Student: The target is a HepT-like domain-containing protein from Crocosphaera: MKTTKIKERIRQELLEIRETIETTQSYLKKLEEPSSQPYQDALIMAISLCLHSFYTGVERIFQFIARFIDYVEPTGESWHQKLLEQMTLTVPDVRSQVISLSTQTSLDEFRRFRHVVRSVYAYKLEIEPVLELANKATILSQTLEREVNLFLESLP

The starting design is this antibody Fv: VH: QVQLVQSGAEVKKPGASVKVSCKVSGYSITDHNMHWVRQAPGKGLEWMGGFIIELEKPIYAQKFQGRVTMTEDTSTDTAYMELSSLRSEDTAVYYCATNFTKSFTRFNLAPWGQGTLVTVSS VL: QSVVTQPPSVSAAPGQKVTISCSGSSSNFSLAYVSWYQQLPGTAPKLLIYDNNKRPSGIPDRFSGSKSGTSATLGITGLQTGDEADYYCGTVLNRKFPGVFGGGTKLTVL

Predicted complex (target, then binder):
Amino acid sequence: MKTTKIKERIRQELLEIRETIETTQSYLKKLEEPSSQPYQDALIMAISLCLHSFYTGVERIFQFIARFIDYVEPTGESWHQKLLEQMTLTVPDVRSQVISLSTQTSLDEFRRFRHVVRSVYAYKLEIEPVLELANKATILSQTLEREVNLFLESLP
Amino acid sequence: QVQLVQSGAEVKKPGASVKVSCKVSGYSITDHNMHWVRQAPGKGLEWMGGFIIELEKPIYAQKFQGRVTMTEDTSTDTAYMELSSLRSEDTAVYYCATNFTKSFTRFNLAPWGQGTLVTVSS
Amino acid sequence: QSVVTQPPSVSAAPGQKVTISCSGSSSNFSLAYVSWYQQLPGTAPKLLIYDNNKRPSGIPDRFSGSKSGTSATLGITGLQTGDEADYYCGTVLNRKFPGVFGGGTKLTVL
């Protein structure tokens, strides 16, 4: 696959991530409205789905880089964590670092949260962890977008 | 049964080209990546490249870039490897081998062809 | 010189165990999947181990593979004289090395 097509695919996914984060912020704002109080549980579920979609989109970008740039895809029991770690590495003669270690640390919170969302019934999701991550997501997504775009500019 | 049957031995002069064929039976050539590996007398295995179905094109080892061409004819289920500008150092047995895993990020070669001896003599 | 390193030879007596190492200097080797091949004299290579530790059908369980950090290991227990062969590891390291073999290890059964 040519580098220009790789960049295009990743930038398209970044746009989807941006839309997901904007939707998350919209739901956070609705939670602050008194008229939304009867629907608080529904809004928390909607936000949780957005956070799940956010990390799923991030992981798609990283899987695409691992497959088509690195030619090395982690598998096995801990492959989600190994993939995230792989994006912090410089691969000699192939690519620079995709994300910083601080971005990895922040994204790891969302990876673990998505694991929880996949393994419990939606009505059992706790409000406090959902809100904590939702409030962090905008800055993280902006940082991520900046770092990924710098990485893409470093490709020939 | 999956089988890879290669063309017969060839003797070439320096500067010529050789084209080795590998006919696949037991599966469609479009189902798996085909790799080419050579072995000079008394030496180890050397990966030359592979045709990557997902990319619809070959990838080549840097050493052979510019001299090797790998193609596939889906109508006959036959893979081809052509090596140009032959030198005496290119005397080797040339193998085709199937990557039975579909991902090109895995390197799991089975089955192998019987090998084709190419002798380059001046 | 190969970017993936094997000892040039190993030897052991019949019935013993031997291990053959395969190592890479690339940071990506820890994430790579290694396959192992046996080549008996005058024959095409034969897959023994794939994806670090899996055996294809027909390969006896005295052949095993493992991967730890920057090293992969082929283990052969209950050595037989018919095991005397050249052994190669193979992998994808990265986009620069999308296929590579180790230099090979000659196993001698004494």
């Amino acid at each position: 696959m040519k580098t220009t097509k790789i960049k295009e695919r990743i930038r398209q996914e970044l746009l989807e991530i941006r839309e997901t984060i904007e939707t998350t912020q919209s739901y956070l704002k609705k939670l602050e409205e008194p008229s939304s109080q009867p629907y608080q549980d529904a809004l928390i579920m909607a936000i949780s789905l957005c956070l799940h979609s956010f990390y799923t989109g991030v992981e798609r970008i990283f899987q695409f880089i691992a497959r088509f740039i690195d030619y090395v895809e982690p598998t096995g029991e801990s492959w989600h964590q190994k993939l995230l770690e792989q994006m912090t590495l410089t691969v000699p003669d192939v690519r620079s670092q995709v994300i910083s270690l601080s971005t990895q640390t922040s994204l790891d919170e969302f990876r673990r949260f998505r694991h929880v969302v996949r393994s419990v019934y939606a009505y059992k999701l706790e409000i406090e962890p959902v809100l904590e991550l939702a409030n962090k997501a905008t800055i993280l997504s902006q940082t991520l977008e900046r770092e990924v775009n710098l990485f893409l500019e470093s490709l020939p | 049964q999956v089988q890879l049957v290669q063309s017969g031995a060839e003797v070439k002069k320096p500067g010529a080209s050789v084209k080795v064929s590998c006919k696949v039976s037991g599966y469609s050539i479009t189902d798996h990546n085909m790799h080419w590996v050579r072995q000079a007398p008394g030496k180890g295995l050397e990966w030359m490249g592979g045709f990557i179905i997902e990319l619809e094109k070959p990838i080549y080892a840097q050493k052979f870039q510019g001299r090797v061409t790998m193609t596939e004819d889906t109508s006959t289920d036959t893979a081809y490897m052509e090596l140009s500008s032959l030198r005496s150092e290119d005397t080797a047995v040339y193998y085709c081998a199937t990557n039975f895993t579909k991902s090109f990020t895995r390197f799991n070669l089975a089955p192998w062809g019987q090998g084709t001896l190419v002798t380059v003599s001046s | 010189q190969s970017v993936v390193t094997q000892p040039p030879s190993v030897s052991a007596a019949p019935g013993q165990k031997v291990t053959i190492s395969c190592s890479g200097s690339s940071s990506n080797f820890s994430l790579a999947y290694v396959s192992w091949y046996q080549q008996l004299p005058g024959t095409a290579p034969k897959l023994l181990i794939y994806d670090n530790n899996k055996r294809p059908s027909g390969i006896p369980d005295r052949f095993s593979g493992s991967k730890s950090g920057t090293s992969a290991t082929l283990g052969i227990t209950g050595l037989q004289t018919g095991d005397e062969a050249d052994y190669y590891c193979g992998t994808v390291l990265n986009r620069k090395f999308p296929g590579v073999f180790g230099g090979g290890t000659k196993l001698t059964v004494l």

How does it sit on the target?

Tutor: Every structure and effect here is computed by structure prediction, not measured. I'll mark antibody residues HC or LC, numbered sequentially along each chain; unmarked residues are the target's.

The Fv covers the end of a helix, R67 to D70, and the loop that follows. HC CDR-H2 and CDR-H3 meet R67, F68 and Y71, with CDR-H3 reaching on to E73 and T75. LC CDR-L1 lies against V72, T75 and Q86, while CDR-L3 closes around Y71 and extends to D93 and V94 in another loop.

Student: What happens with HC L55N + LC N28K?

Tutor: HC L55, in CDR-H2, rests against M1 and F68. LC N28, in CDR-L1, only grazes V72 and V91. Predicted affinity decreases, and the mutant has no reliable pose to read contacts from. Both swaps put polar groups beside nonpolar surface, which may be the cost, but their effects can't be separated.

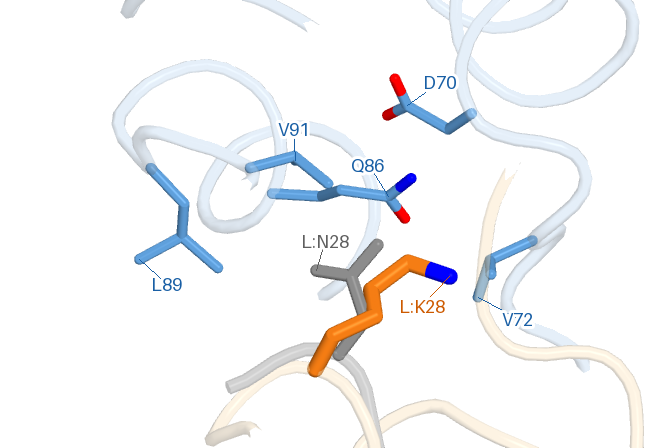
LC N28K, overlaid on the earlier design's pose, near target D70, V72, Q86, L89 and V91, with the old side chain gray, the new one orange and target residues blue. Only one of the repeated predictions is pictured each time, with dashes for its possible hydrogen bonds; the text goes by what most predictions agree on, which may be fewer bonds.

Student: And HC T105V?

Tutor: This CDR-H3 threonine nestles against R67, Y71 and E73, and hydrogen-bonds to E73. The modelled interaction gets weaker, and the Fv's placement becomes uncertain. Valine has nearly the same shape but no hydroxyl, so the bond to E73 probably matters.

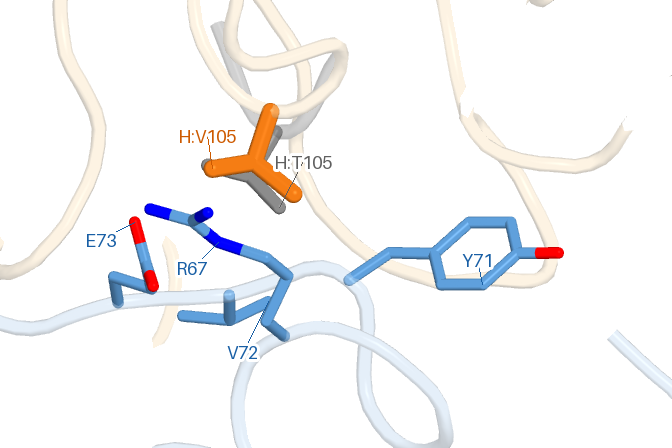
HC T105V with target R67, Y71, V72 and E73.

Student: What about the opposite exchange, LC V92T?

Tutor: LC V92, in CDR-L3, leans on Y71. Predicted binding is essentially unchanged. Threonine keeps that contact, suggesting that a small branched side chain serves here with or without a hydroxyl. We keep the valine.

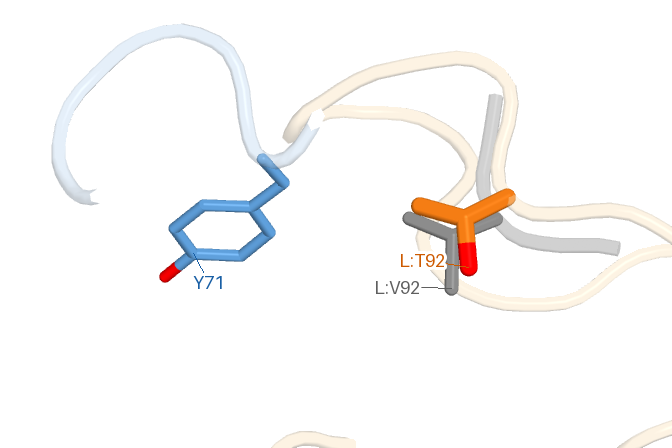
LC V92T with target Y71.

Student: What does HC N33D do?

Tutor: HC N33 is in CDR-H1 and has no consistent contact with the target. Predicted affinity increases, so this mutant becomes the working design. The aspartate makes no consistent contact either, which leaves the gain unexplained. An effect on charge balance or neighbouring loops is possible, but only a guess.

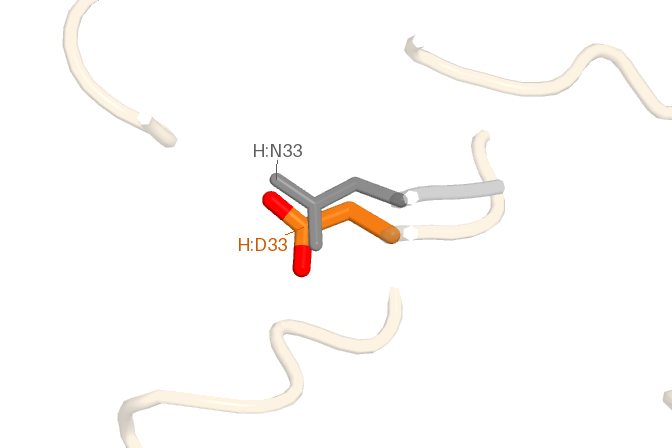
HC N33D, with no target residue close enough to be drawn.

Student: How does HC T105V fare with that aspartate in place?

Tutor: The threonine still touches R67 and Y71 and bonds to E73. This mutant is expected to be a much weaker binder than the working design, and again no dependable pose emerges. A loss in both backgrounds strengthens the case for the hydroxyl.

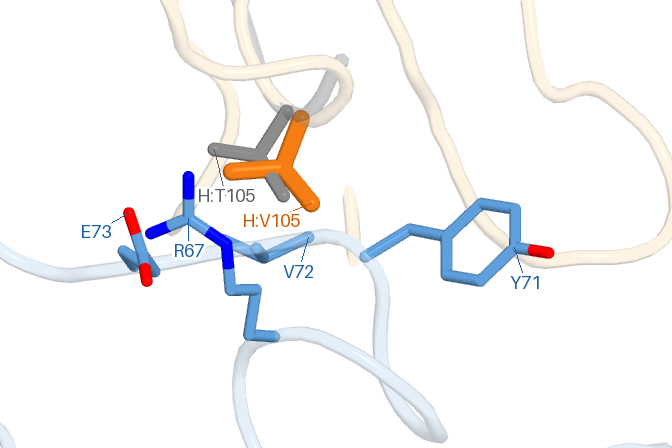
HC T105V with target R67, Y71, V72 and E73.

Student: What about HC L55V + LC N28Y?

Tutor: In the working design, HC L55 lies against F68 and LC N28 just brushes V91. Predicted binding is sharply reduced, with no trustworthy arrangement of the complex. Valine may be too short to reach F68, or tyrosine too bulky for its spot. As with the earlier pair at these positions, either swap could be responsible.

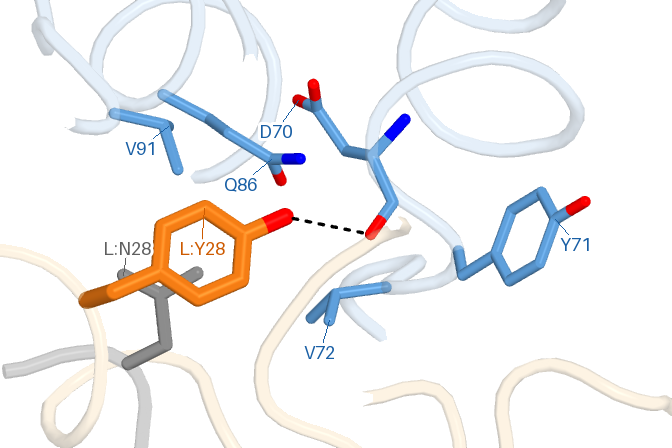
LC N28Y with target D70, Y71, V72, Q86 and V91.

Student: Suppose we make HC F104H + LC K96R.

Tutor: HC F104, in CDR-H3, fits against R67, F68 and Y71. LC K96, in CDR-L3, touches D93 and forms a salt bridge with it. The modelled interaction gets weaker, and the pose is too uncertain to interpret. Arginine keeps the positive charge, whereas histidine is smaller and more polar than phenylalanine. That makes me suspect the HC swap, though it isn't isolated.

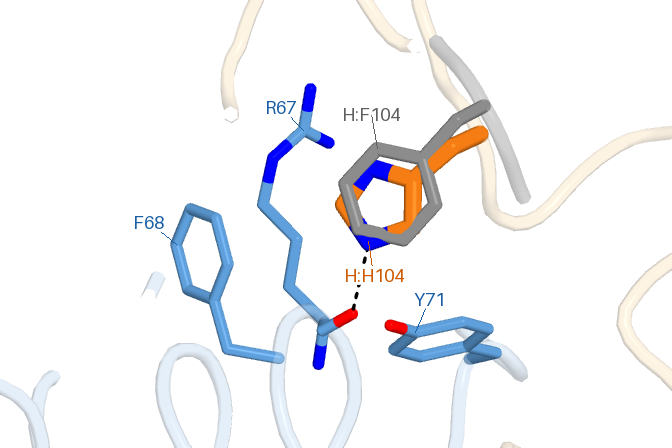
HC F104H with target R67, F68 and Y71.

Student: And HC F104L + HC R106H?

Tutor: The phenylalanine has those same neighbours, while HC R106, further along CDR-H3, now barely reaches T75. Predicted affinity decreases steeply, and the prediction settles on no convincing pose. Leucine is hydrophobic but lacks a flat ring to lay against F68 and Y71. Both mutants that replace HC F104 fit a need for that ring, although each carries another swap, and HC R106 could also be supporting its own loop.

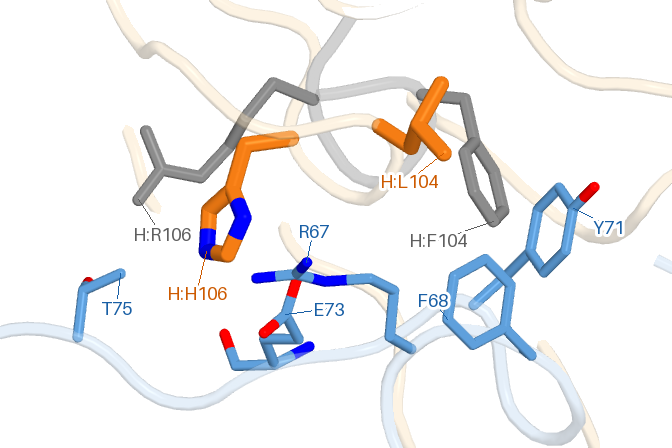
HC F104L + HC R106H with target R67, F68, Y71, E73 and T75.

Student: How about LC Y33L + LC P98V?

Tutor: LC Y33, in CDR-L1, rests on T75 and hydrogen-bonds to it, including to its backbone. LC P98, in CDR-L3, touches Y71. Predicted binding is about the same, so the working design stands. Valine maintains the Y71 contact, but leucine hardly meets T75, and the salt bridge from LC K96 to D93 disappears too. Those polar contacts seem dispensable here, unless something offsets their loss.

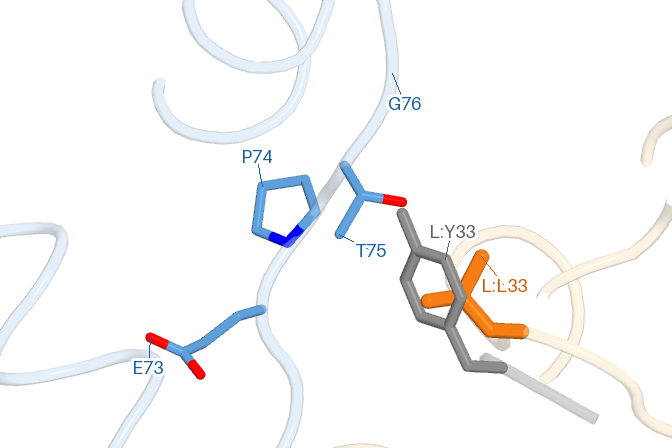
LC Y33L with target E73, P74, T75 and G76.

Student: What comes of LC N28L + LC Y33D?

Tutor: The asparagine only skims V91, and the tyrosine has its packing and hydrogen bonds at T75. The modelled interaction gets much stronger, and both swaps join HC N33D in the working design.

LC L28 now tucks against D70, V72, Q86 and V91, while LC D33 retains a hydrogen bond to T75. Nearby, LC S27 gains a bond to the T90 backbone, and LC N94 takes over from LC R95 against V94. HC S103 loses its bond to E73. Leucine plausibly fills a partly hydrophobic hollow that asparagine left underused, but this pair alone can't apportion the credit.

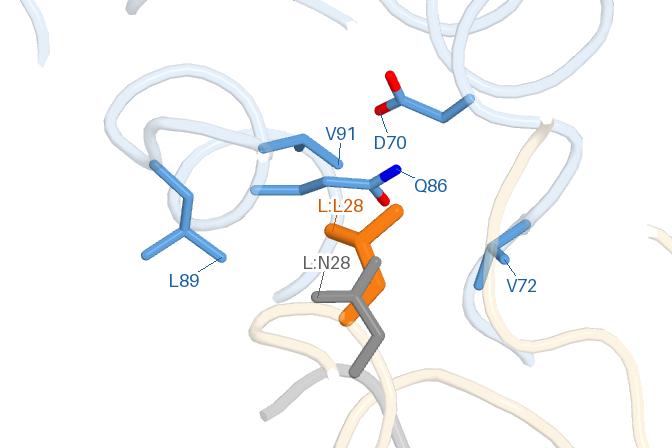
LC N28L with target D70, V72, Q86, L89 and V91.

Student: From there, what about HC I59Y + LC R95F?

Tutor: HC I59, in CDR-H2, touches Y71. LC R95, in CDR-L3, lies along I69 and Y71, hydrogen-bonds to the F68 backbone, and pairs its own backbone with that of D70. The result is expected to be a far weaker binder.

The tyrosine keeps the Y71 contact and adds a hydrogen bond, but the phenylalanine sits against D70 and V94 without the arginine's bonds. LC L28 also loses D70 and Q86, and LC S27 lets go of T90. Fresh contacts from HC L55 to Y71 and LC D33 to T75 don't compensate. Arginine suits the exposed carbonyls at a helix end, so losing it may unseat the light chain, though the HC swap could contribute.

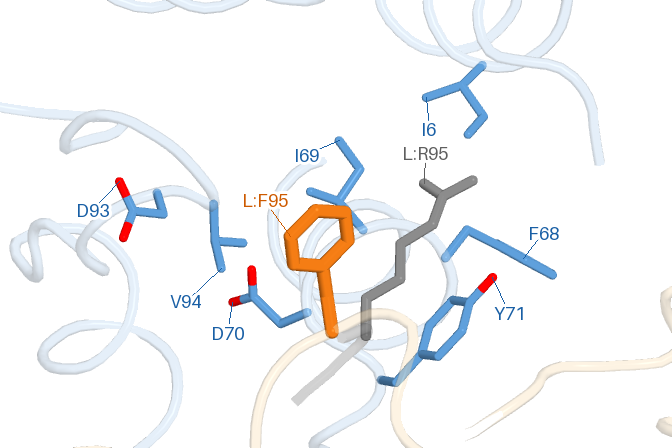
LC R95F with target I6, F68, I69, D70, Y71, D93 and V94.

Student: What does LC L28S do on its own?

Tutor: The leucine occupies the space among D70, V72, Q86 and V91. With serine, predicted affinity decreases. It scarcely reaches V91, and both the LC S27 bond to T90 and the LC N94 contact with V94 go. HC T105 picks up V72 and LC R95 regains V94, evidently without making up the difference. This single swap shows that leucine contributes relative to serine, probably by filling the hollow.

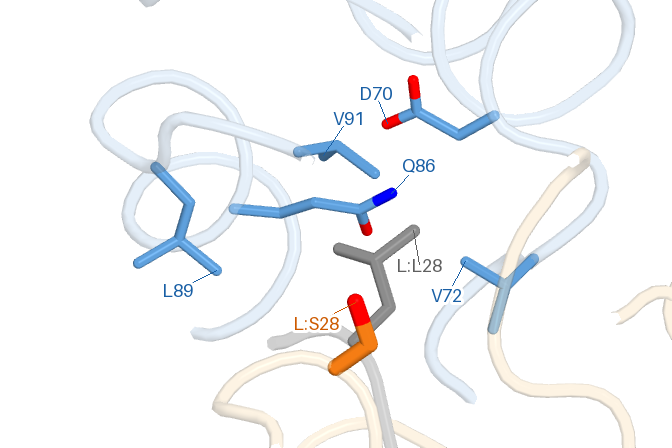
LC L28S with target D70, V72, Q86, L89 and V91.

Student: And HC E54Y?

Tutor: This CDR-H2 glutamate forms a salt bridge with R67 and touches F68. Predicted binding is reduced. Tyrosine preserves the F68 contact but not the salt bridge, and the hydrogen bond that HC S103 makes to R67 in the working design also vanishes. The negative charge likely helps hold R67 in position.

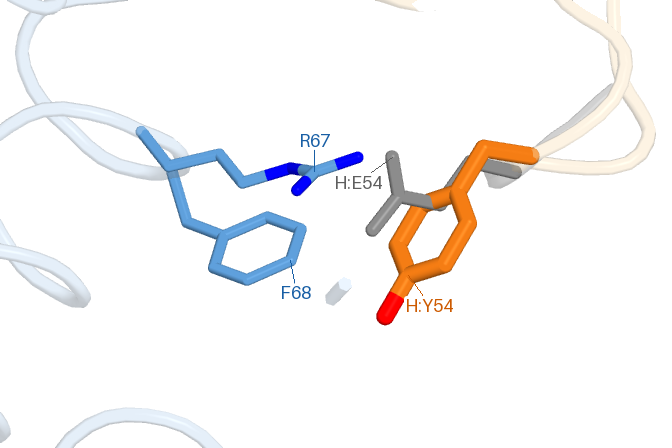
HC E54Y with target R67 and F68.

Student: What about LC D33S + LC K96D?

Tutor: LC D33 hydrogen-bonds to T75, and LC K96 pairs with D93. The modelled interaction gets weaker. Serine makes only glancing contact with T75, and the new aspartate puts a negative charge close to D93. An earlier mutant lost bonds at both sites with little effect, so repulsion is an appealing explanation, but losing LC D33 may matter too.

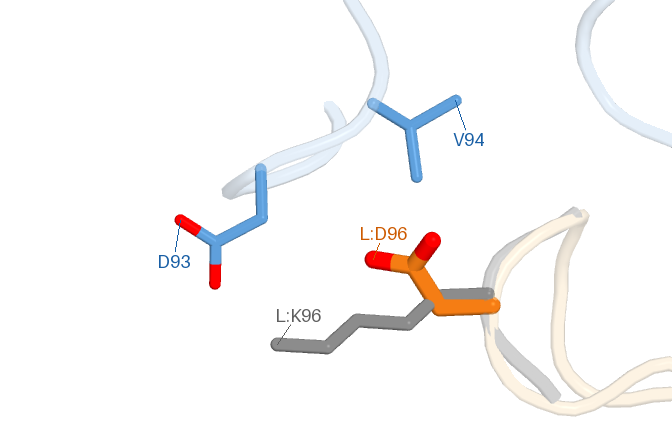
LC K96D with target D93 and V94.

Student: Which design comes out best overall?

Tutor: The one carrying HC N33D + LC N28L + LC Y33D. It has a confidently modelled interface and is expected to be a much stronger binder than the start. Its sequence is: VH: QVQLVQSGAEVKKPGASVKVSCKVSGYSITDHDMHWVRQAPGKGLEWMGGFIIELEKPIYAQKFQGRVTMTEDTSTDTAYMELSSLRSEDTAVYYCATNFTKSFTRFNLAPWGQGTLVTVSS VL: QSVVTQPPSVSAAPGQKVTISCSGSSSLFSLADVSWYQQLPGTAPKLLIYDNNKRPSGIPDRFSGSKSGTSATLGITGLQTGDEADYYCGTVLNRKFPGVFGGGTKLTVL

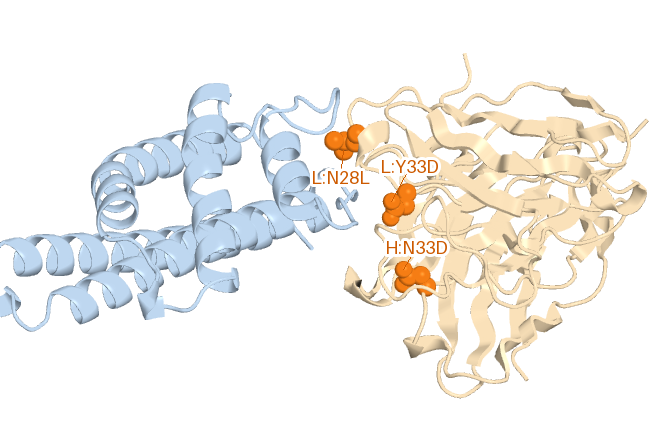
The whole final complex, with the target pale blue, the binder pale orange and the side chains that differ from the start as orange spheres.

Student: So what does this target want from a binder?

Tutor: Around R67, F68 and Y71, the predictions favor an acid at HC 54 to pair with R67 and threonine at HC 105 to bond with E73. On the light chain, they favor leucine at LC 28 to fill the hollow by V72 and V91. Aspartate at HC 33 helps without a clear contact.

Paired swaps suggest, less firmly, keeping phenylalanine at HC 104, leucine at HC 55, arginine at LC 95 for the helix-end backbone, and aspartate at LC 33 by T75. LC 92 tolerates threonine, and LC 98 appears to accept valine.

Avoid removing the HC 105 hydroxyl, trading the HC 54 charge for a ring, or shrinking LC 28 to serine. Be wary, too, of lysine or tyrosine at LC 28 and of an acid facing D93.